Engineer: The starting design is a nanobody against small ubiquitin-related modifier (SUMO).

Target: MSDQETKPSSHDSADKKDGEYIKLKVIGQDNSEIHFKVKMTTHLKKLKESYCQRQGVPMNSLRFLFEGQRIADNQTPKELGMEDEDVIEVYQEQTGGYVDI

Nanobody: QVQLQESGGGLVQAGGSLRLSCTTSGRTSNIHRVSWFRQAPGEEREFVGAIRWSSGRTYYADSVKGRFTISRDNAKNTFYLQMNSLKTEDTAVYYCAAAVAFYSGGRITFRQYWGQGTQVTVSS

In silico complex, binder last:
């Protein structure tokens, strides 16, 4: 059956599949909640940049966590197993070891 | 609050199979994800795979995809990592970790709890 993986024929119309969007809820330390629609295959650097721009802070001043793990710039929602309505927590970058990463 | 204990590690020949267990105890009701990581000597800890509690959906690093399978047994509060077609480069200490949700004032936060690890050694 593995050699049958010539399907899906809609794979070539990848606009739809690769263009699949999910909504991610980004929650700041002030309990604000900002929603982003992101493609499953897009690097999350774009979300980080958009959030930082909206907050008026440099990229390196914040860290973004998904279920306790730091999100790297080159990671995608697909690679992290993210689903619609998942939460991203945002924290100030720390110089000490007070926040576990 | 949440304790994790790995077991099932050992010595196995390349091409062989091994099943690791991760038993959870304590306040397990808010576990959202259980993950497996591994760390070889002198290297950074690397993600192996995870299972989402709500959906049961599993995800794997490319290096183990197709060879490793994660499952759970809710009756025993136990998660498994079935490792097939093992290679010498799979040699590492394997850790399970649980992402636990905390709710306060309508805000959700997550903390990650770790087991102590179990050694897997794959000989040629």

How does it sit?

Analyst: It faces an acidic surface. Numbering sequentially along each chain, its R33 in CDR1 forms a salt bridge with target E67. In CDR2, R52 pairs with target E67 and D86, R57 pairs with target E83, and Y59 hydrogen-bonds to target G81 and E83. In CDR3, A99 and F110 rest against target E67, R107 against target N31, and Q112 against target Q69. All structures and outcomes here are computed predictions, not measurements.

Engineer: In the first round, do R107H and F110S together improve binding, or are they a liability?

Analyst: They're a predicted liability, so the parent sequence stays. R107 touches target N31, while F110 lies against target E67 and makes a backbone hydrogen bond to E89. With both shortened, the nanobody has no reliable placement. Lost packing may explain this, but neither mutation can be singled out.

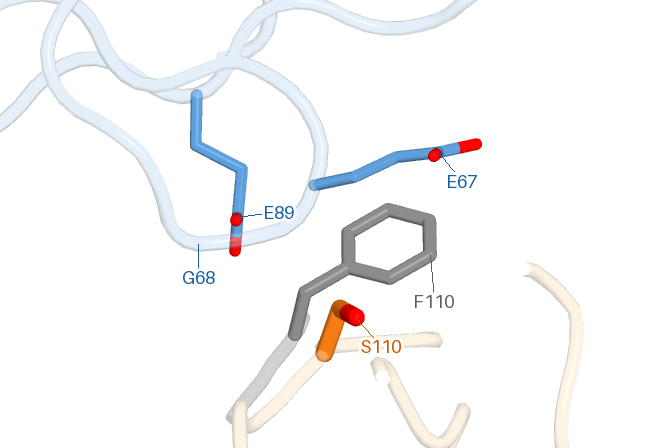
F110S overlaid on the earlier pose, with the old side chain gray, the new one orange, and target E67, G68 and E89 blue. In every panel, a dashed line is a polar contact in that particular model; the text follows the consensus of the predictions, so the two can differ.

Engineer: Should I prioritize T109S with Q112R?

Analyst: Yes, predicted binding rises, and this becomes the parent sequence. Position 109 only grazes target E89 and Y91 either way. R112 stays against target Q69, exchanging the hydrogen bond there for a salt bridge with target E67. Elsewhere, binder R33 and F47 reach target G81 and binder D62 pairs with target K78, while binder F37, R52 and Y59 lose links to target Q69, E67 and E83, respectively. The added positive charge plausibly helps, though the mutations share the credit.

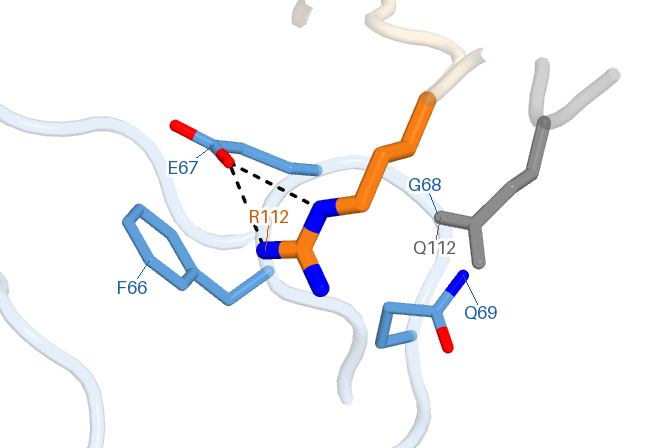
Q112R with target F66, E67, G68 and Q69.

Engineer: After A99V, how well does it bind?

Analyst: Much less well, by prediction. A99 sits against target E67, and valine leaves the binding mode uncertain. There may be room for a methyl group but not a branched side chain.

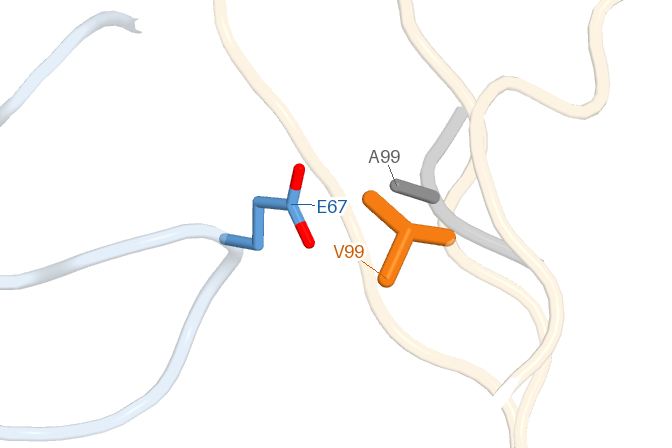
A99V with target E67.

Engineer: Does F110Y help or hurt?

Analyst: Neither; it's predicted to be neutral, so F110 stays. Both rings lie against target E67 and V87, and the backbone hydrogen bond to target E89 persists. The hydroxyl apparently adds little.

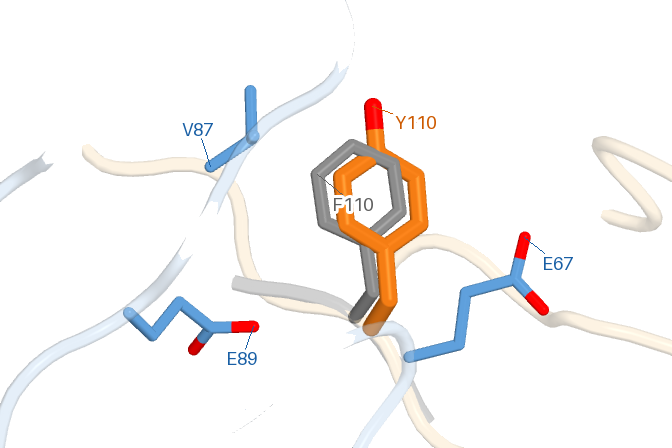
F110Y with target E67, V87 and E89.

Engineer: Is R107W worth prioritizing?

Analyst: No, predicted binding falls sharply. In the parent sequence, R107 leans on target I27 and N31; with tryptophan, no dependable complex emerges. A broad, rigid ring may not fit where flexible arginine does.

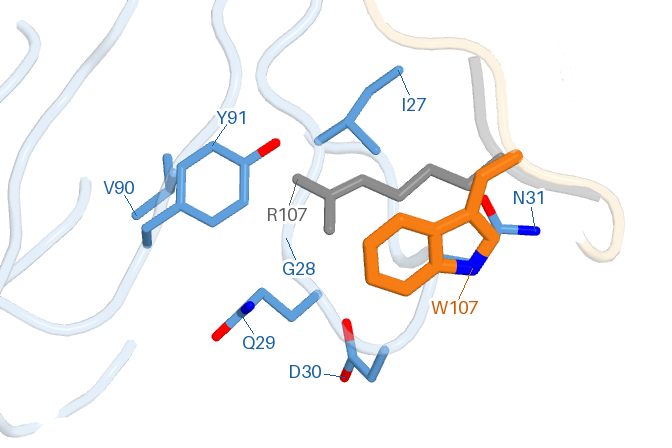
R107W with target residues including I27, N31 and Y91.

Engineer: How well does it bind after R33W?

Analyst: Far worse in the prediction. R33 touches target F66, pairs with E67 and hydrogen-bonds to the G81 backbone. Tryptophan cannot supply the salt bridge, which may be why the variant has no convincing fit.

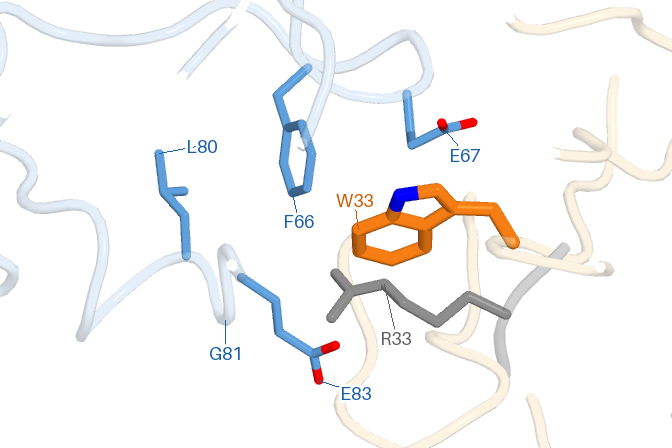
R33W with target F66, E67, L80, G81 and E83.

Engineer: Are R33N and F110H together an improvement or a liability?

Analyst: A large predicted liability, with no trustworthy placement. Asparagine lacks arginine's reach and charge toward target E67, and histidine offers less hydrophobic surface to target V87. This round cannot separate their effects.

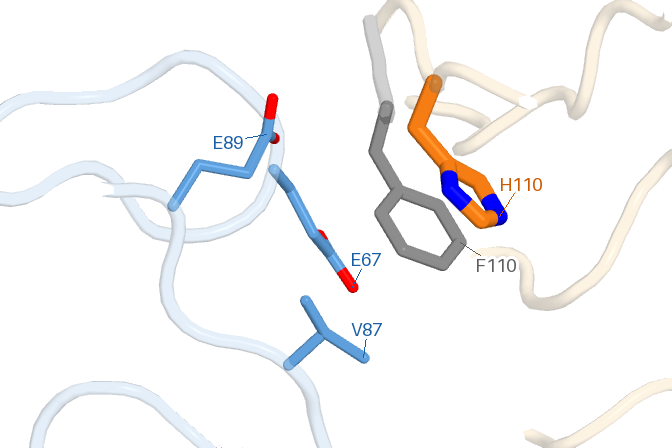
F110H overlaid on the earlier pose, with target E67, V87 and E89.

Engineer: Should I prioritize S35D with F110Y?

Analyst: No, modelled binding drops steeply and the pose becomes uncertain. F110Y alone is neutral and keeps its contacts, which points to S35D. S35 in CDR1 just brushes target E67, so aspartate probably brings two negative charges together.

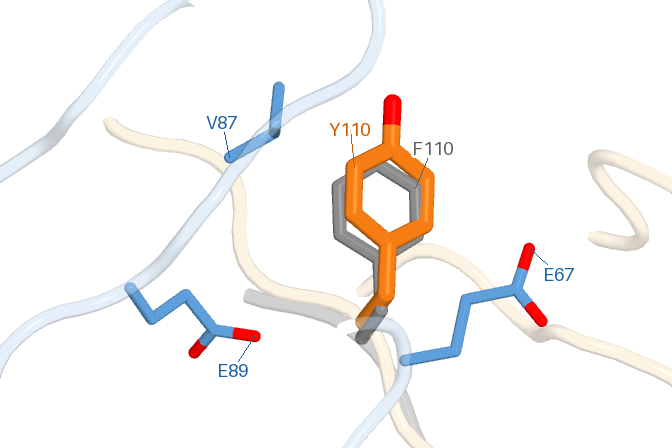
F110Y overlaid on the earlier pose, with target E67, V87 and E89.

Engineer: How does binding look after R33M?

Analyst: It's expected to be much weaker, and the nanobody cannot be placed reliably. Methionine might lie against target F66, but cannot reproduce arginine's polar bonds to target E67 and G81. A long, flexible chain seems insufficient.

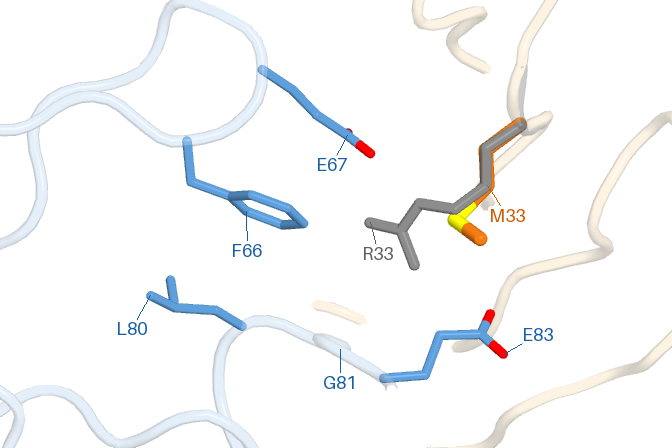
R33M overlaid on the earlier pose, with target residues including F66, E67 and G81.

Engineer: Does S109N improve binding, or is it a liability?

Analyst: Neither, by prediction, so S109 stays. Serine skims target E89 and Y91, whereas asparagine hydrogen-bonds to Y91. Binder R107 also gains a hydrogen bond to that tyrosine, and R33 a salt bridge with target D86. The contacts don't explain why no benefit follows.

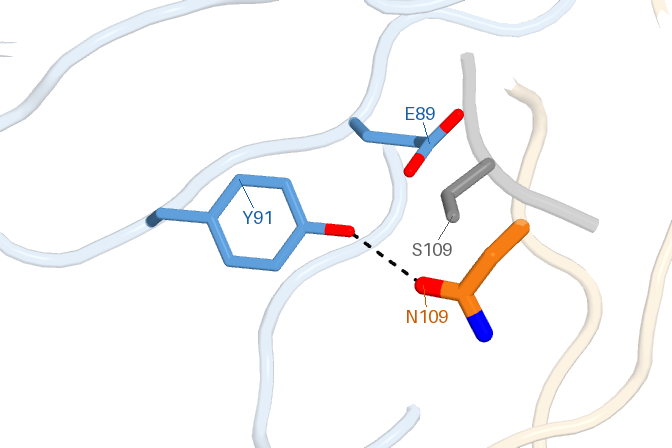
S109N with target E89 and Y91.

Engineer: Does R33H deserve priority?

Analyst: No, computed binding falls a long way, leaving no clear pose. Histidine is shorter than arginine and mostly uncharged, so it probably cannot engage target E67 and G81 the same way.

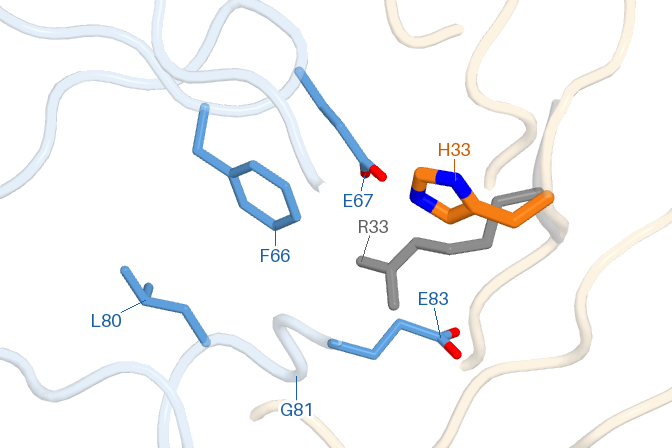
R33H overlaid on the earlier pose, with target residues including F66, E67 and G81.

Engineer: After A99K, how well does it bind?

Analyst: Much less well, the prediction suggests, with no settled placement. Alanine's neighbor is target E67, which might attract lysine. But valine also fares badly, suggesting that space matters more than charge here.

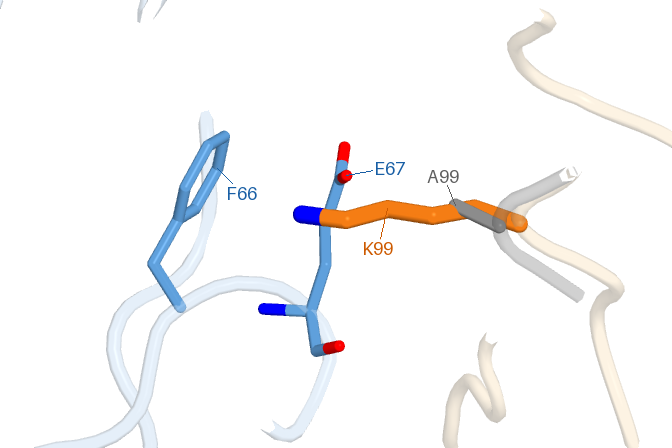
A99K overlaid on the earlier pose, with target F66 and E67.

Engineer: Does R52K help or hurt?

Analyst: It improves predicted binding and joins the parent sequence. R52 pairs with target E83 and D86, while lysine keeps only the E83 bridge. Binder R33 picks up target D86 and releases the G81 backbone. The smaller cation may let the charges pair more comfortably, although that R33 bridge also appears with the neutral S109N.

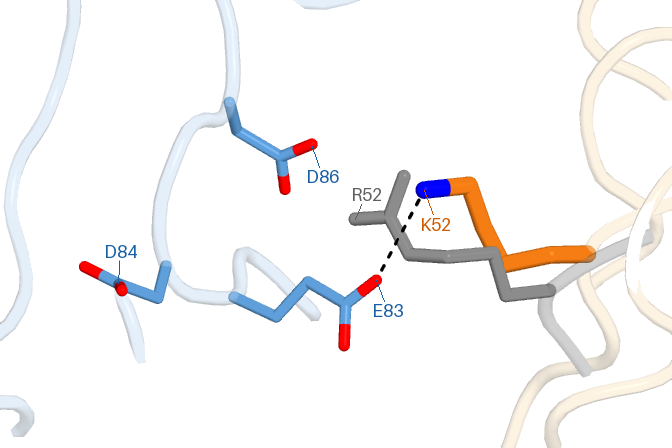
R52K with target E83, D84 and D86.

Engineer: Should I prioritize R107N?

Analyst: No, expected binding falls sharply. R107 now rests on target Y91, and asparagine replaces that contact with a hydrogen bond to target N31. Taken with tryptophan's result, this suggests the position needs arginine's flexible reach, its charge, or both.

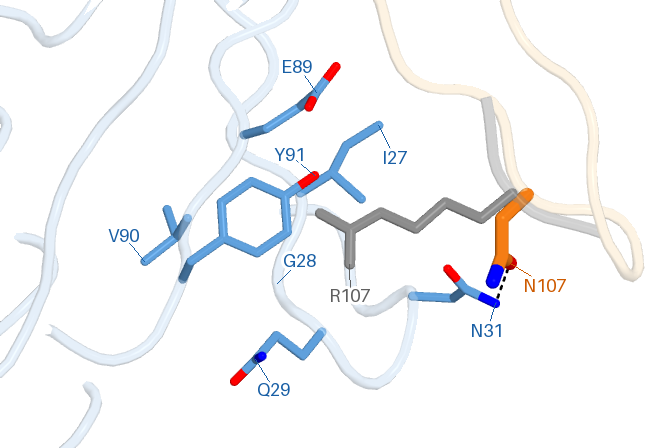
R107N with target residues including N31, E89 and Y91.

Engineer: How well does it bind after I31F?

Analyst: Better than before, by prediction, so F31 enters the parent sequence. Neither side chain at this CDR1 position touches the target consistently. Binder S109 gains a hydrogen bond to target E89, while binder D62 comes near the like-charged target D18. The effect may be indirect, perhaps through loop shape; the contacts don't settle it.

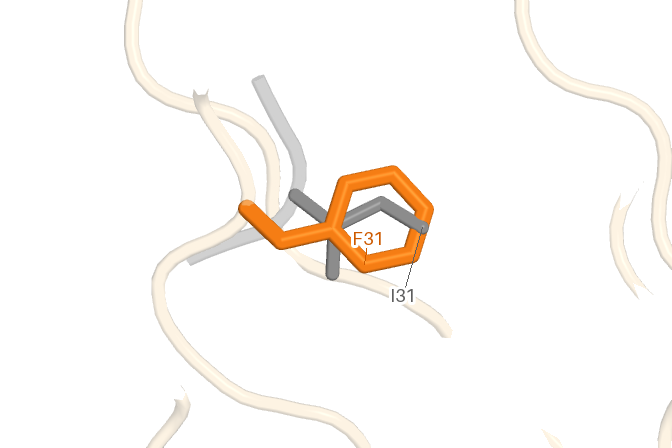
I31F, with no target residue close enough to draw.

Engineer: Is F102Y an improvement or a liability?

Analyst: Neither; computed binding is about the same, and F102 stays. Neither ring at this CDR3 position holds a lasting target contact. Binder K52 loses its bridge to target E83, apparently at little cost.

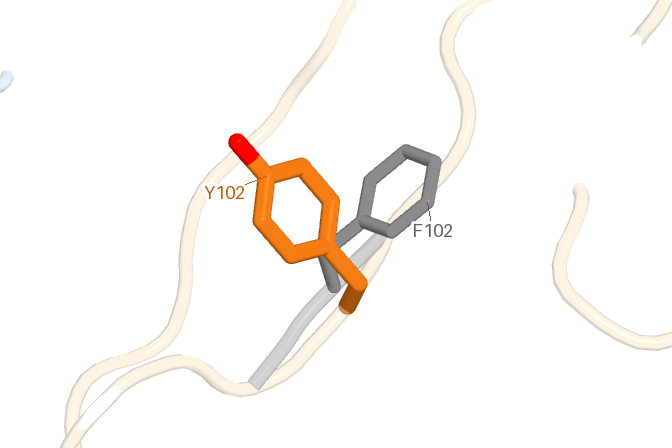
F102Y, with no target residue close enough to draw.

Engineer: Is there reason to prioritize G105N?

Analyst: No particular reason; predicted binding is essentially unchanged, so G105 stays. This CDR3 glycine grazes target N31, and asparagine adds a backbone hydrogen bond there, perhaps merely replacing one to water.

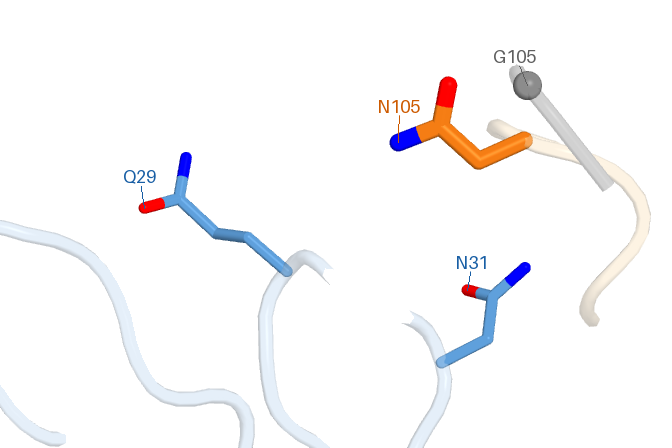
G105N with target Q29 and N31.

Engineer: Which design comes out best overall?

Analyst: The one carrying I31F, R52K, T109S and Q112R. Its predicted binding is far better than the starting design's, with moderate confidence in the interface.

Its sequence: QVQLQESGGGLVQAGGSLRLSCTTSGRTSNFHRVSWFRQAPGEEREFVGAIKWSSGRTYYADSVKGRFTISRDNAKNTFYLQMNSLKTEDTAVYYCAAAVAFYSGGRISFRRYWGQGTQVTVSS

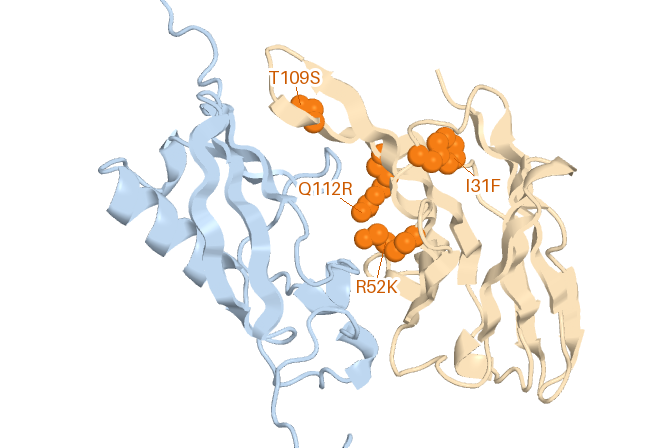
The final complex, with the target pale blue, the binder pale orange, and side chains changed from the start as orange spheres.

Engineer: What does this target want from a binder?

Analyst: The predictions favor well-placed positive charges facing target E67, E83 and D86. On the binder, that means arginine at 33, lysine at 52, and arginine at 112, whose benefit is seen only alongside T109S. They also favor arginine at 107 against target N31 and Y91, small alanine at 99, and phenylalanine or tyrosine at 110 against target E67 and V87. Phenylalanine at 31 seems to help indirectly. Binder F47, R57 and Y59 cover the target from L80 to E83, though no round tests them.

The predictions argue against replacing R33 or R107 with uncharged residues, enlarging A99 even to add a complementary charge, and, probably, placing an acid at 35 beside target E67.